The target is a DUF3253 domain-containing protein from Hyphomicrobiales.

Target sequence: MSENENDIEEVSDAPDPDLHQKIMQLARERGASKSLCPSEVARAIGGKDEKVWRQHMKPIRAQAVAMALAGEIEIRRKGKPVDPQDFKGVYRITLPSSNS

Starting antibody Fv, numbered sequentially along each chain: VH: QVQLVQSGAEVKKPGSSVKVSCKASGGNFDKLILGWVRQAPGQGLEWVGSVFPYKGVTNYARKFQGRVTITADKSSNIAYMELTSLRFEDTAVYYCARIRYYIRLSDDTTVDLFIDVWGQGTTVTVSS VL: QSALTQPPSASGSPGQSVTISCTGTYNEGEKIFNVSWYQQHAGKVPKLMIFESNRLPSGVPDRFSGSKSGNTASLTVSGLQAEDEADYYCSSFAYKLREHVFGGGTKLTVL

Modelled complex:
């Protein structure tokens, strides 16, 4: 499906400051050894009603990808880091692995 | 439309530092990702690094690690690139650039990063 | 080492098609996912011609096209015109490095 082939203005361009803050808050609360499910972020924004919080899942994914590309978090699948440019399906969010 | 206007040309001695500014207008500064690309005379384009002004998150090309500092001042909508310990080979035009994140909103999300807006360039000449 | 290799030059006559290649020679585990192409006329700033490997920004003529197969991207200019004479650079983002990587550039001459 060709979506907005000549209109890049409809693509998520930049981190949403509020969503960025929420993701970092929740990731820090989980700590360096644990992971955060993106649905936890969605529920923190939209509450317990699935029809409401599910609508946040795509914006959260876009934000998480942008943050991972910037090195602020990592995206993981099955416990292993993945390239944010090339993954599908279920993922989790972690703080970056310490280099030191 | 986002526009990037850079500071004027600089002549510097080896071992000194230069700080180039880039004023962004026409967009939300907190949502911009601003990068720096240089081009030595007769040479190609070379990545220096970037800043995301919202949190001041930076990424520096390995070649410049330890010599470059990229910052953003949200109050003035100006990003800065400072390069220290200048050498003759640092003589180049330094471009400010806006990095776009393109994320296709399909089940197979495609991600792309590209430069859609370039500043006019700032010539930095390192000579004795 | 991570690099994008382009031929240093390419040429064609008006009306012909010219293809410029861009091949990744990345370290283990690095791949080219998406490529952008930039046109730079002498003394001018670069201009985005292609993003997402094959998409055109608004205002770029459709005689420019892009493709990618494996670690090689291609820019094709069909119906070559005199104003297409310029330097062309490919670029991709190397995630493990957190760096944008540029090819060395191709000088396109219109004969």
């Amino acid at each position: 499906m060709s979506e907005n082939e000549n209109d890049i203005e409809e693509v998520s361009d930049a981190p949403d400051p509020d969503l960025h803050q929420k993701i970092m808050q929740l990731a820090r609360e989980r700590g360096a050894s644990k992971s955060l499910c993106p649905s936890e972020v969605a529920r923190a924004i939209g509450g317990k009603d699935e029809k409401v919080w599910r609508q946040h899942m795509k914006p959260i994914r876009a934000q998480a990808v942008a943050m991972a590309l910037a090195g602020e978090i990592e995206i993981r699948r099955k416990g292993k880091p993945v390239d944010p440019q090339d993954f599908k399906g279920v993922y989790r969010i972690t703080l970056p692995s310490s280099n030191s | 439309q986002v526009q990037l206007v850079q500071s004027g040309a600089e002549v510097k001695k080896p071992g000194s530092s230069v700080k180039v500014s880039c004023k962004a207008s026409g967009g939300n500064f907190d949502k911009l990702i601003l990068g720096w690309v240089r081009q030595a005379p007769g040479q190609g384009l070379e990545w220096v690094g970037s800043v995301f002004p919202y949190k001041g998150v930076t990424n520096y090309a390995r070649k410049f690690q330890g010599r470059v500092t990229i910052t953003a001042d949200k109050s003035s909508n100006i990003a800065y690139m400072e390069l220290t310990s200048l050498r003759f080979e640092d003589t180049a035009v330094y471009y400010c650039a806006r990095i776009r994140y393109y994320i296709r909103l399909s089940d197979d999300t495609t991600v792309d990063l590209f430069i859609d807006v370039w500043g006019q360039g700032t010539t930095v000449t390192v000579s004795s | 080492q991570s690099a994008l290799t382009q031929p240093p030059s390419a040429s064609g006559s008006p009306g012909q098609s010219v293809t410029i290649s861009c091949t990744g020679t990345y370290n283990e585990g690095e791949k080219i996912f998406n490529v952008s192409w930039y046109q730079q006329h002498a003394g001018k700033v670069p201009k985005l011609m292609i993003f997402e490997s094959n998409r055109l920004p608004s205002g770029v003529p459709d005689r420019f096209s892009g493709s990618k197969s494996g670690n090689t991207a291609s820019l094709t200019v069909s119906g070559l015109q005199a104003e297409d004479e310029a330097d062309y650079y490919c670029s991709s983002f190397a995630y493990k490095l957190r760096e944008h990587v540029f090819g060395g550039g191709t000088k396109l001459t219109v004969l």

None of these binders has been made or assayed, so every structure and outcome is computed rather than measured.

What does light-chain Leu56→Arg, in CDR-L2, do to the starting design?

Prediction: The substitution is predicted to be neutral. Neither side chain holds a lasting contact with the target, so the added charge has no evident partner. The starting design remains the running best.

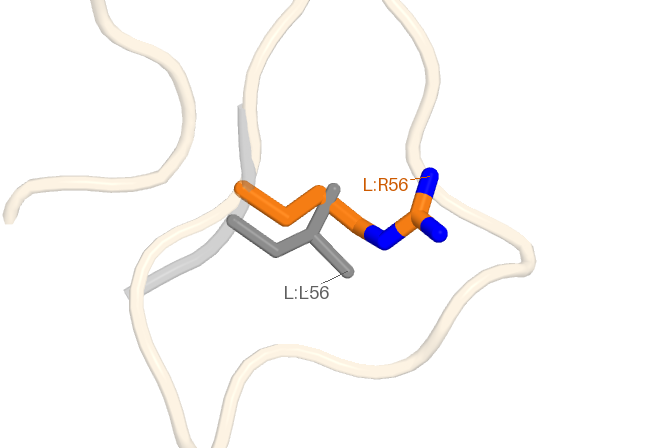
Light-chain Leu56→Arg, with no target residue near enough to draw; close-ups show old side chains in gray, new ones in orange and target residues in blue. Each close-up shows one of several predicted models, with close polar atoms joined by dashes; a bond that most other predictions lack is treated as absent in the text.

How does light-chain Tyr95→Arg, in CDR-L3, fare?

Prediction: The modelled interaction gets much weaker. Tyrosine rests against the target's Leu69, Asp83 and Pro84, whereas the arginine candidate cannot be placed reliably. A flexible, charged side chain may be a poor substitute for a ring on this partly nonpolar patch.

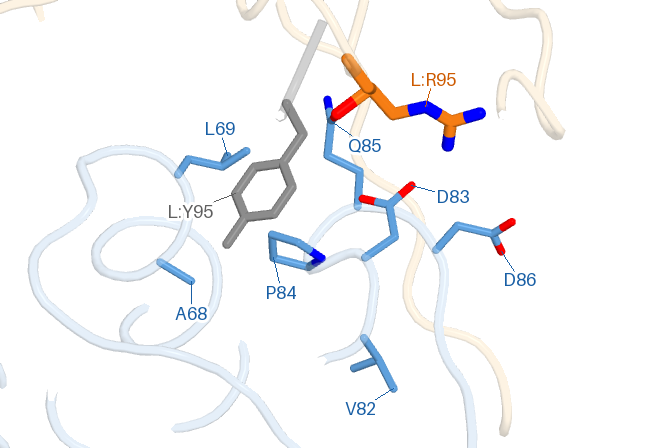
Light-chain Tyr95→Arg near the target's Leu69, Asp83 and Pro84.

What follows from heavy-chain Asp108→Glu, in CDR-H3?

Prediction: The modelled interaction is about as strong as before. Aspartate forms a salt bridge with the target's Lys88. The longer glutamate loses it, and its backbone hydrogen-bonds to the target's Arg61 instead. The substitution is not kept.

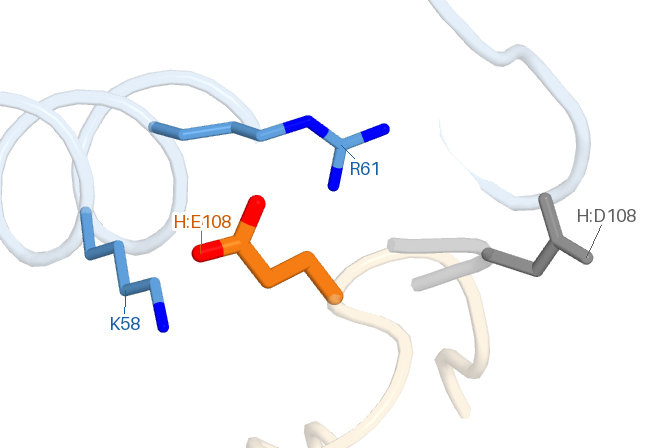
Heavy-chain Asp108→Glu near the target's Lys58 and Arg61, with the old binder overlaid on the new pose.

And heavy-chain Asp108→Gln?

Prediction: This too is predicted to be neutral and is set aside. Uncharged glutamine leaves the target's Lys88, lies against its Lys58 and makes a backbone hydrogen bond to its Arg61, while heavy-chain Thr109 loses its own bond to that arginine. The salt bridge appears dispensable.

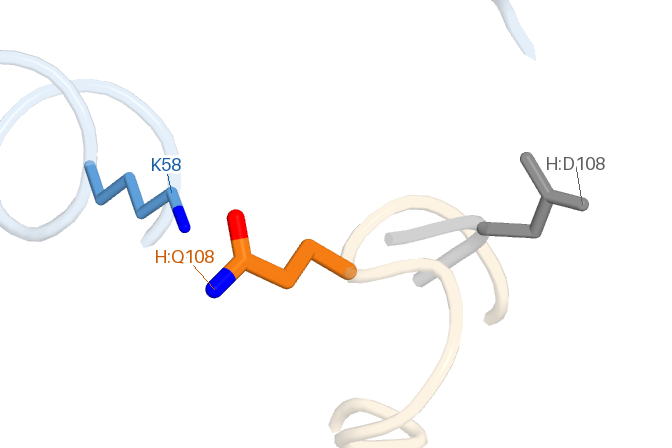
Heavy-chain Asp108→Gln near the target's Lys58, with the old binder overlaid on the new pose.

What happens with heavy-chain Lys55→Tyr, in CDR-H2?

Prediction: The modelled interaction gets stronger, and this candidate becomes the running best. Lysine meets only the target's His20, while tyrosine also covers Pro15, plausibly because a flat aromatic face suits both rings. Elsewhere, heavy-chain Leu105 settles against the target's Arg61, and heavy-chain Asp108 now lies near the target's like-charged Asp86.

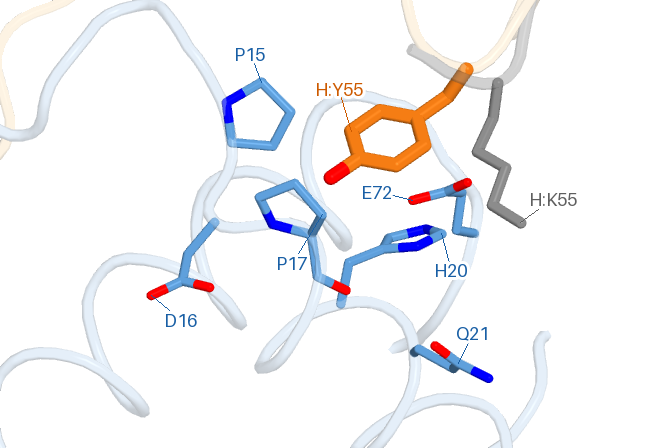
Heavy-chain Lys55→Tyr near the target's Pro15 and His20.

What is the effect of light-chain Tyr95→Pro?

Prediction: The candidate is far less likely to bind, by the model, and is dropped. No dependable pose emerges. Proline probably cannot span the target's Leu69, Asp83 and Pro84 as tyrosine does, and it may also distort the loop backbone.

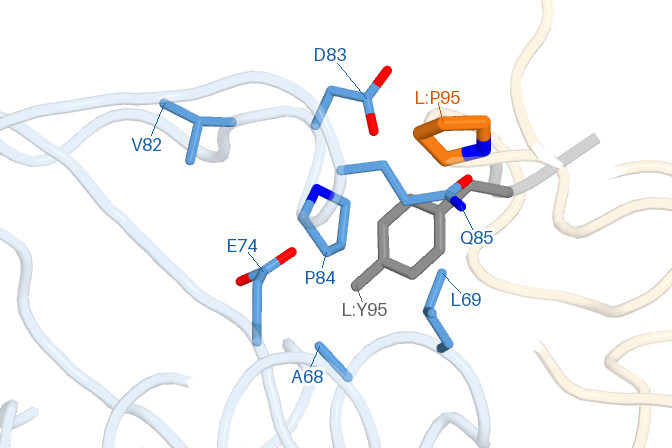
Light-chain Tyr95→Pro near the target's Leu69, Asp83 and Pro84.

Where does heavy-chain Asp108→Thr lead?

Prediction: It is predicted to be beneficial and joins the running best. Aspartate touches the target's Lys88 but sits close to Asp86; small, uncharged threonine only grazes Asp86, Phe87 and Lys88. Relief of repulsion may explain the gain. Uncharged glutamine was neutral here, but in a design without that close approach of like charges. Light-chain Tyr95 also gains a hydrogen bond to the backbone of the target's Ala68.

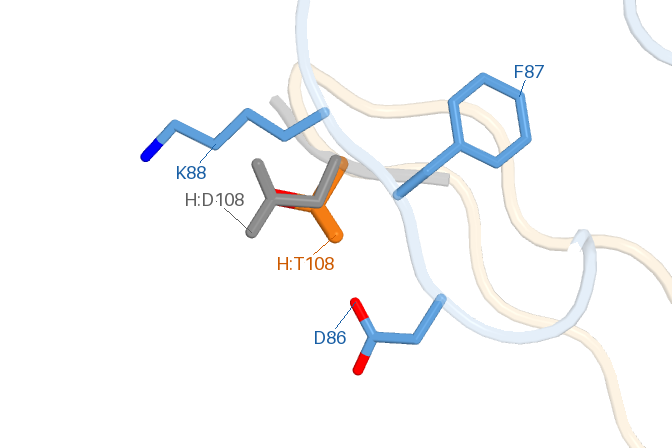
Heavy-chain Asp108→Thr near the target's Asp86, Phe87 and Lys88.

What about heavy-chain Tyr101→Leu together with heavy-chain Val111→Ala, both in CDR-H3?

Prediction: The pair is more likely to bind, by the model, and both substitutions enter the running best. Tyrosine contacts the target's Asp13 and Ala66, whereas leucine sits on Ala66 and Leu69, a nonpolar helical surface that should suit it. Alanine gives up valine's packing against the target's Leu69 and Gln85 but preserves the backbone-to-backbone hydrogen bond with Gln85.

Heavy-chain Leu113 now reaches the target's Leu69 too, and light-chain Tyr95 loses its recent hydrogen bond. The smaller side chains may let the loop fit better, but neither can be credited alone.

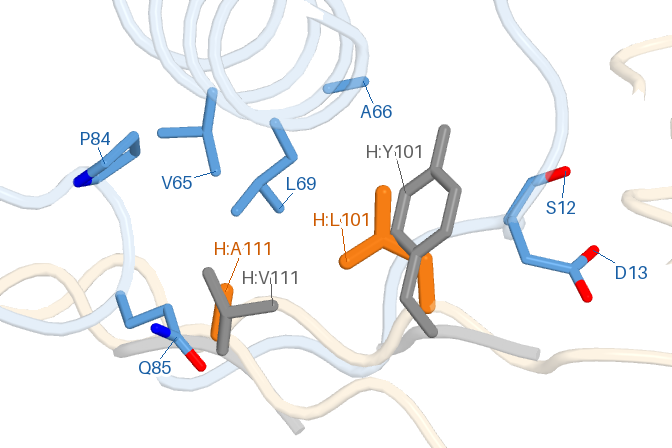
Heavy-chain Tyr101→Leu and Val111→Ala near the target's Asp13, Ala66, Leu69 and Gln85.

Does heavy-chain Tyr102→Val, in the same loop, change anything?

Prediction: The modelled interaction holds steady, and tyrosine stays. Either side chain leans on the target's Glu10, suggesting that this loop contact needs no aromatic ring.

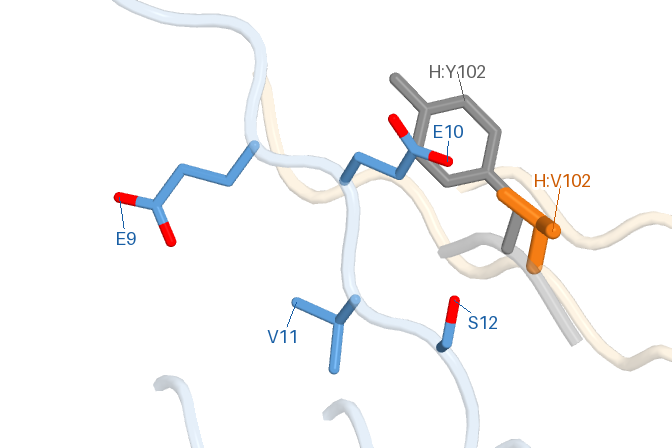
Heavy-chain Tyr102→Val near the target's Glu10 and Val11.

What comes of combining heavy-chain Phe52→Tyr, in CDR-H2, with light-chain Arg55→Lys, in CDR-L2?

Prediction: The combination is predicted to be neutral, and neither substitution is kept. Both rings rest on the target's Ala70. Arginine only brushes the target's Glu10, and lysine has no persistent contact, so little is at stake there.

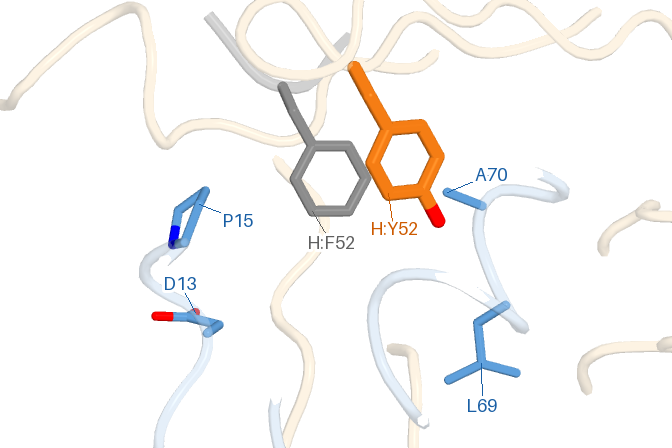
Heavy-chain Phe52→Tyr near the target's Leu69 and Ala70.

And heavy-chain Phe52→Tyr by itself?

Prediction: By the model, binding is about as likely as before, so phenylalanine stays. The ring still meets the target's Ala70, and the hydroxyl finds no partner. Heavy-chain Leu101, Ile103 and Leu105 gain backbone hydrogen bonds with the target's Asp13, Val11 and Glu9, while Ile103 loses its packing against Val11. New hydrogen bonds need not mean a better design.

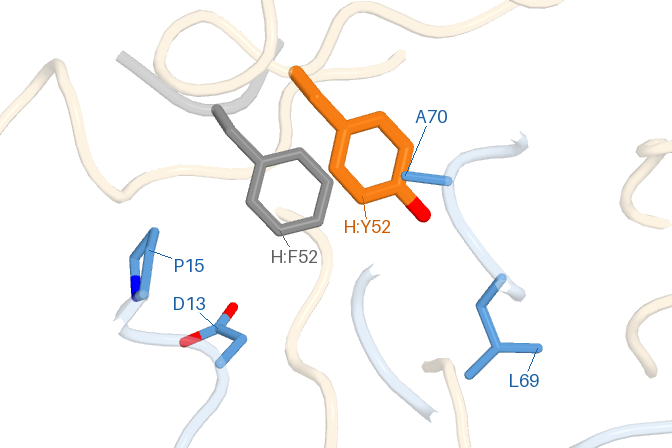
Heavy-chain Phe52→Tyr near the target's Pro15, Leu69 and Ala70.

How does light-chain Tyr95→Arg fare in the present running best?

Prediction: It is predicted to be deleterious and is discarded. Arginine forms a salt bridge with the target's Asp83 but abandons Leu69 and Pro84, and light-chain Phe93 loses its hold on the target's Gln85. The charge pair apparently cannot repay those losses.

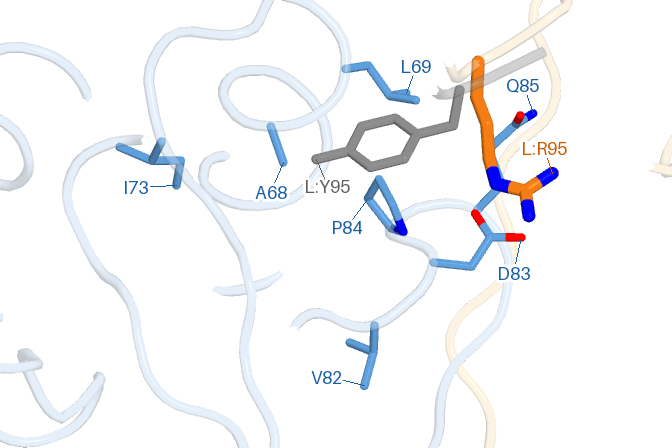
Light-chain Tyr95→Arg near the target's Leu69, Asp83, Pro84 and Gln85.

What do light-chain Leu56→Arg and light-chain Phe93→Tyr do together?

Prediction: The modelled interaction is essentially unchanged, as is the running best. Arginine makes a salt bridge with the target's Glu3, where leucine had no partner. In CDR-L3, tyrosine reproduces phenylalanine's packing against the target's Leu69 and Gln85 and its backbone hydrogen bond to Gln85. Pairing with a probably mobile chain end may be worth little.

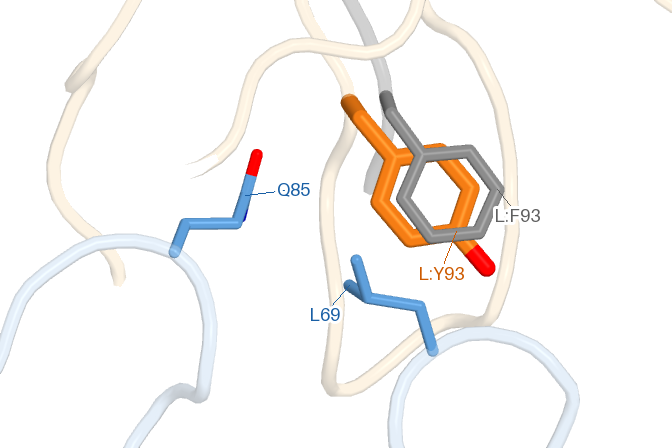
Light-chain Phe93→Tyr near the target's Leu69 and Gln85.

What happens with light-chain Tyr95→Phe?

Prediction: The effect is predicted to be neutral, and tyrosine is retained. Phenylalanine keeps the contacts with the target's Leu69, Asp83 and Pro84 and adds Ala68. Set beside arginine and proline, this suggests that the ring matters and the hydroxyl is optional.

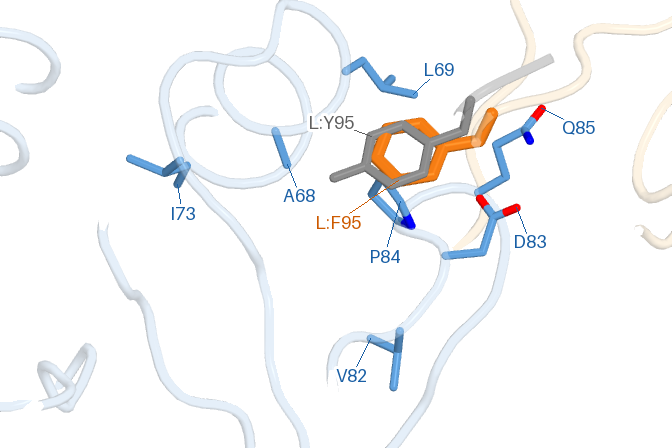
Light-chain Tyr95→Phe near the target's Ala68, Leu69, Asp83 and Pro84.

What does light-chain Leu56→Arg do alone in this running best?

Prediction: The modelled interaction gets neither stronger nor weaker, and leucine stays. Neither residue engages the target consistently, and the salt bridge with its Glu3 does not recur.

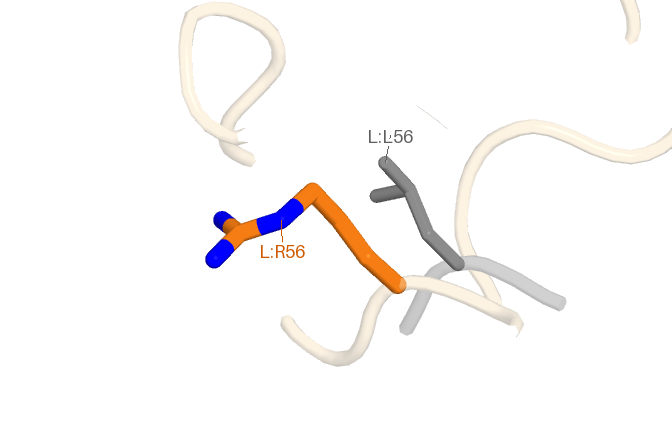
Light-chain Leu56→Arg, with no target residue near enough to draw.

How does light-chain Phe33→Lys, in CDR-L1, turn out?

Prediction: It is predicted to be neutral and is not adopted. Like phenylalanine, lysine lies along the target's Asp83, Gln85 and Asp86, but it forms no salt bridge. Light-chain Glu30 also comes near the target's Asp83, which might offset any attraction.

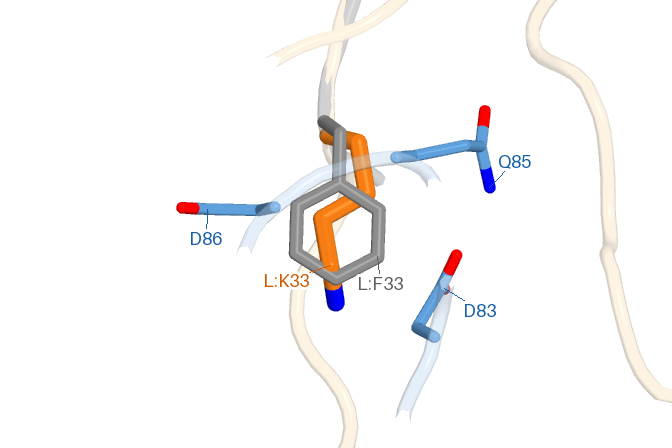
Light-chain Phe33→Lys near the target's Asp83, Gln85 and Asp86.

The best design overall carries heavy-chain Lys55→Tyr, Tyr101→Leu, Asp108→Thr and Val111→Ala, with the light chain unchanged. By the model, it is far more likely to bind than the starting design, and its interface is predicted with confidence.

Its sequence: VH: QVQLVQSGAEVKKPGSSVKVSCKASGGNFDKLILGWVRQAPGQGLEWVGSVFPYYGVTNYARKFQGRVTITADKSSNIAYMELTSLRFEDTAVYYCARIRLYIRLSDTTTADLFIDVWGQGTTVTVSS VL: QSALTQPPSASGSPGQSVTISCTGTYNEGEKIFNVSWYQQHAGKVPKLMIFESNRLPSGVPDRFSGSKSGNTASLTVSGLQAEDEADYYCSSFAYKLREHVFGGGTKLTVL

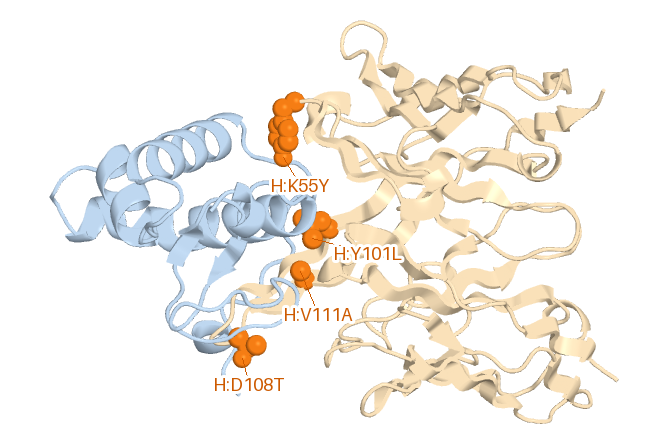
The whole final complex, with the target in pale blue, the binder in pale orange and side chains that differ from the start as orange spheres.

What does this target want from a binder? The predictions favor nonpolar cover around its Leu69, supplied by heavy-chain Leu101 and Leu113 and light-chain Phe93 and Tyr95. Light-chain position 95 appears to need an aromatic ring, so avoid arginine or proline there. They also favor tyrosine at heavy-chain 55, against the target's Pro15 and His20, and leucine at heavy-chain 101 paired with alanine at 111.

In the model, heavy-chain Ile103 and Leu105 line the target's helix around Ala62, Thr109 and Ala111 of that chain hydrogen-bond to the target's backbone at Phe87 and Gln85, and heavy-chain Arg100 and Asp107 pair with the target's Asp13 and Lys88. At heavy-chain 108, the predictions favor small, uncharged threonine over an acid near the target's Asp86. They offer no reward for added positive charge at light-chain 33 or 56, and they count against trading ring packing for a salt bridge at light-chain 95.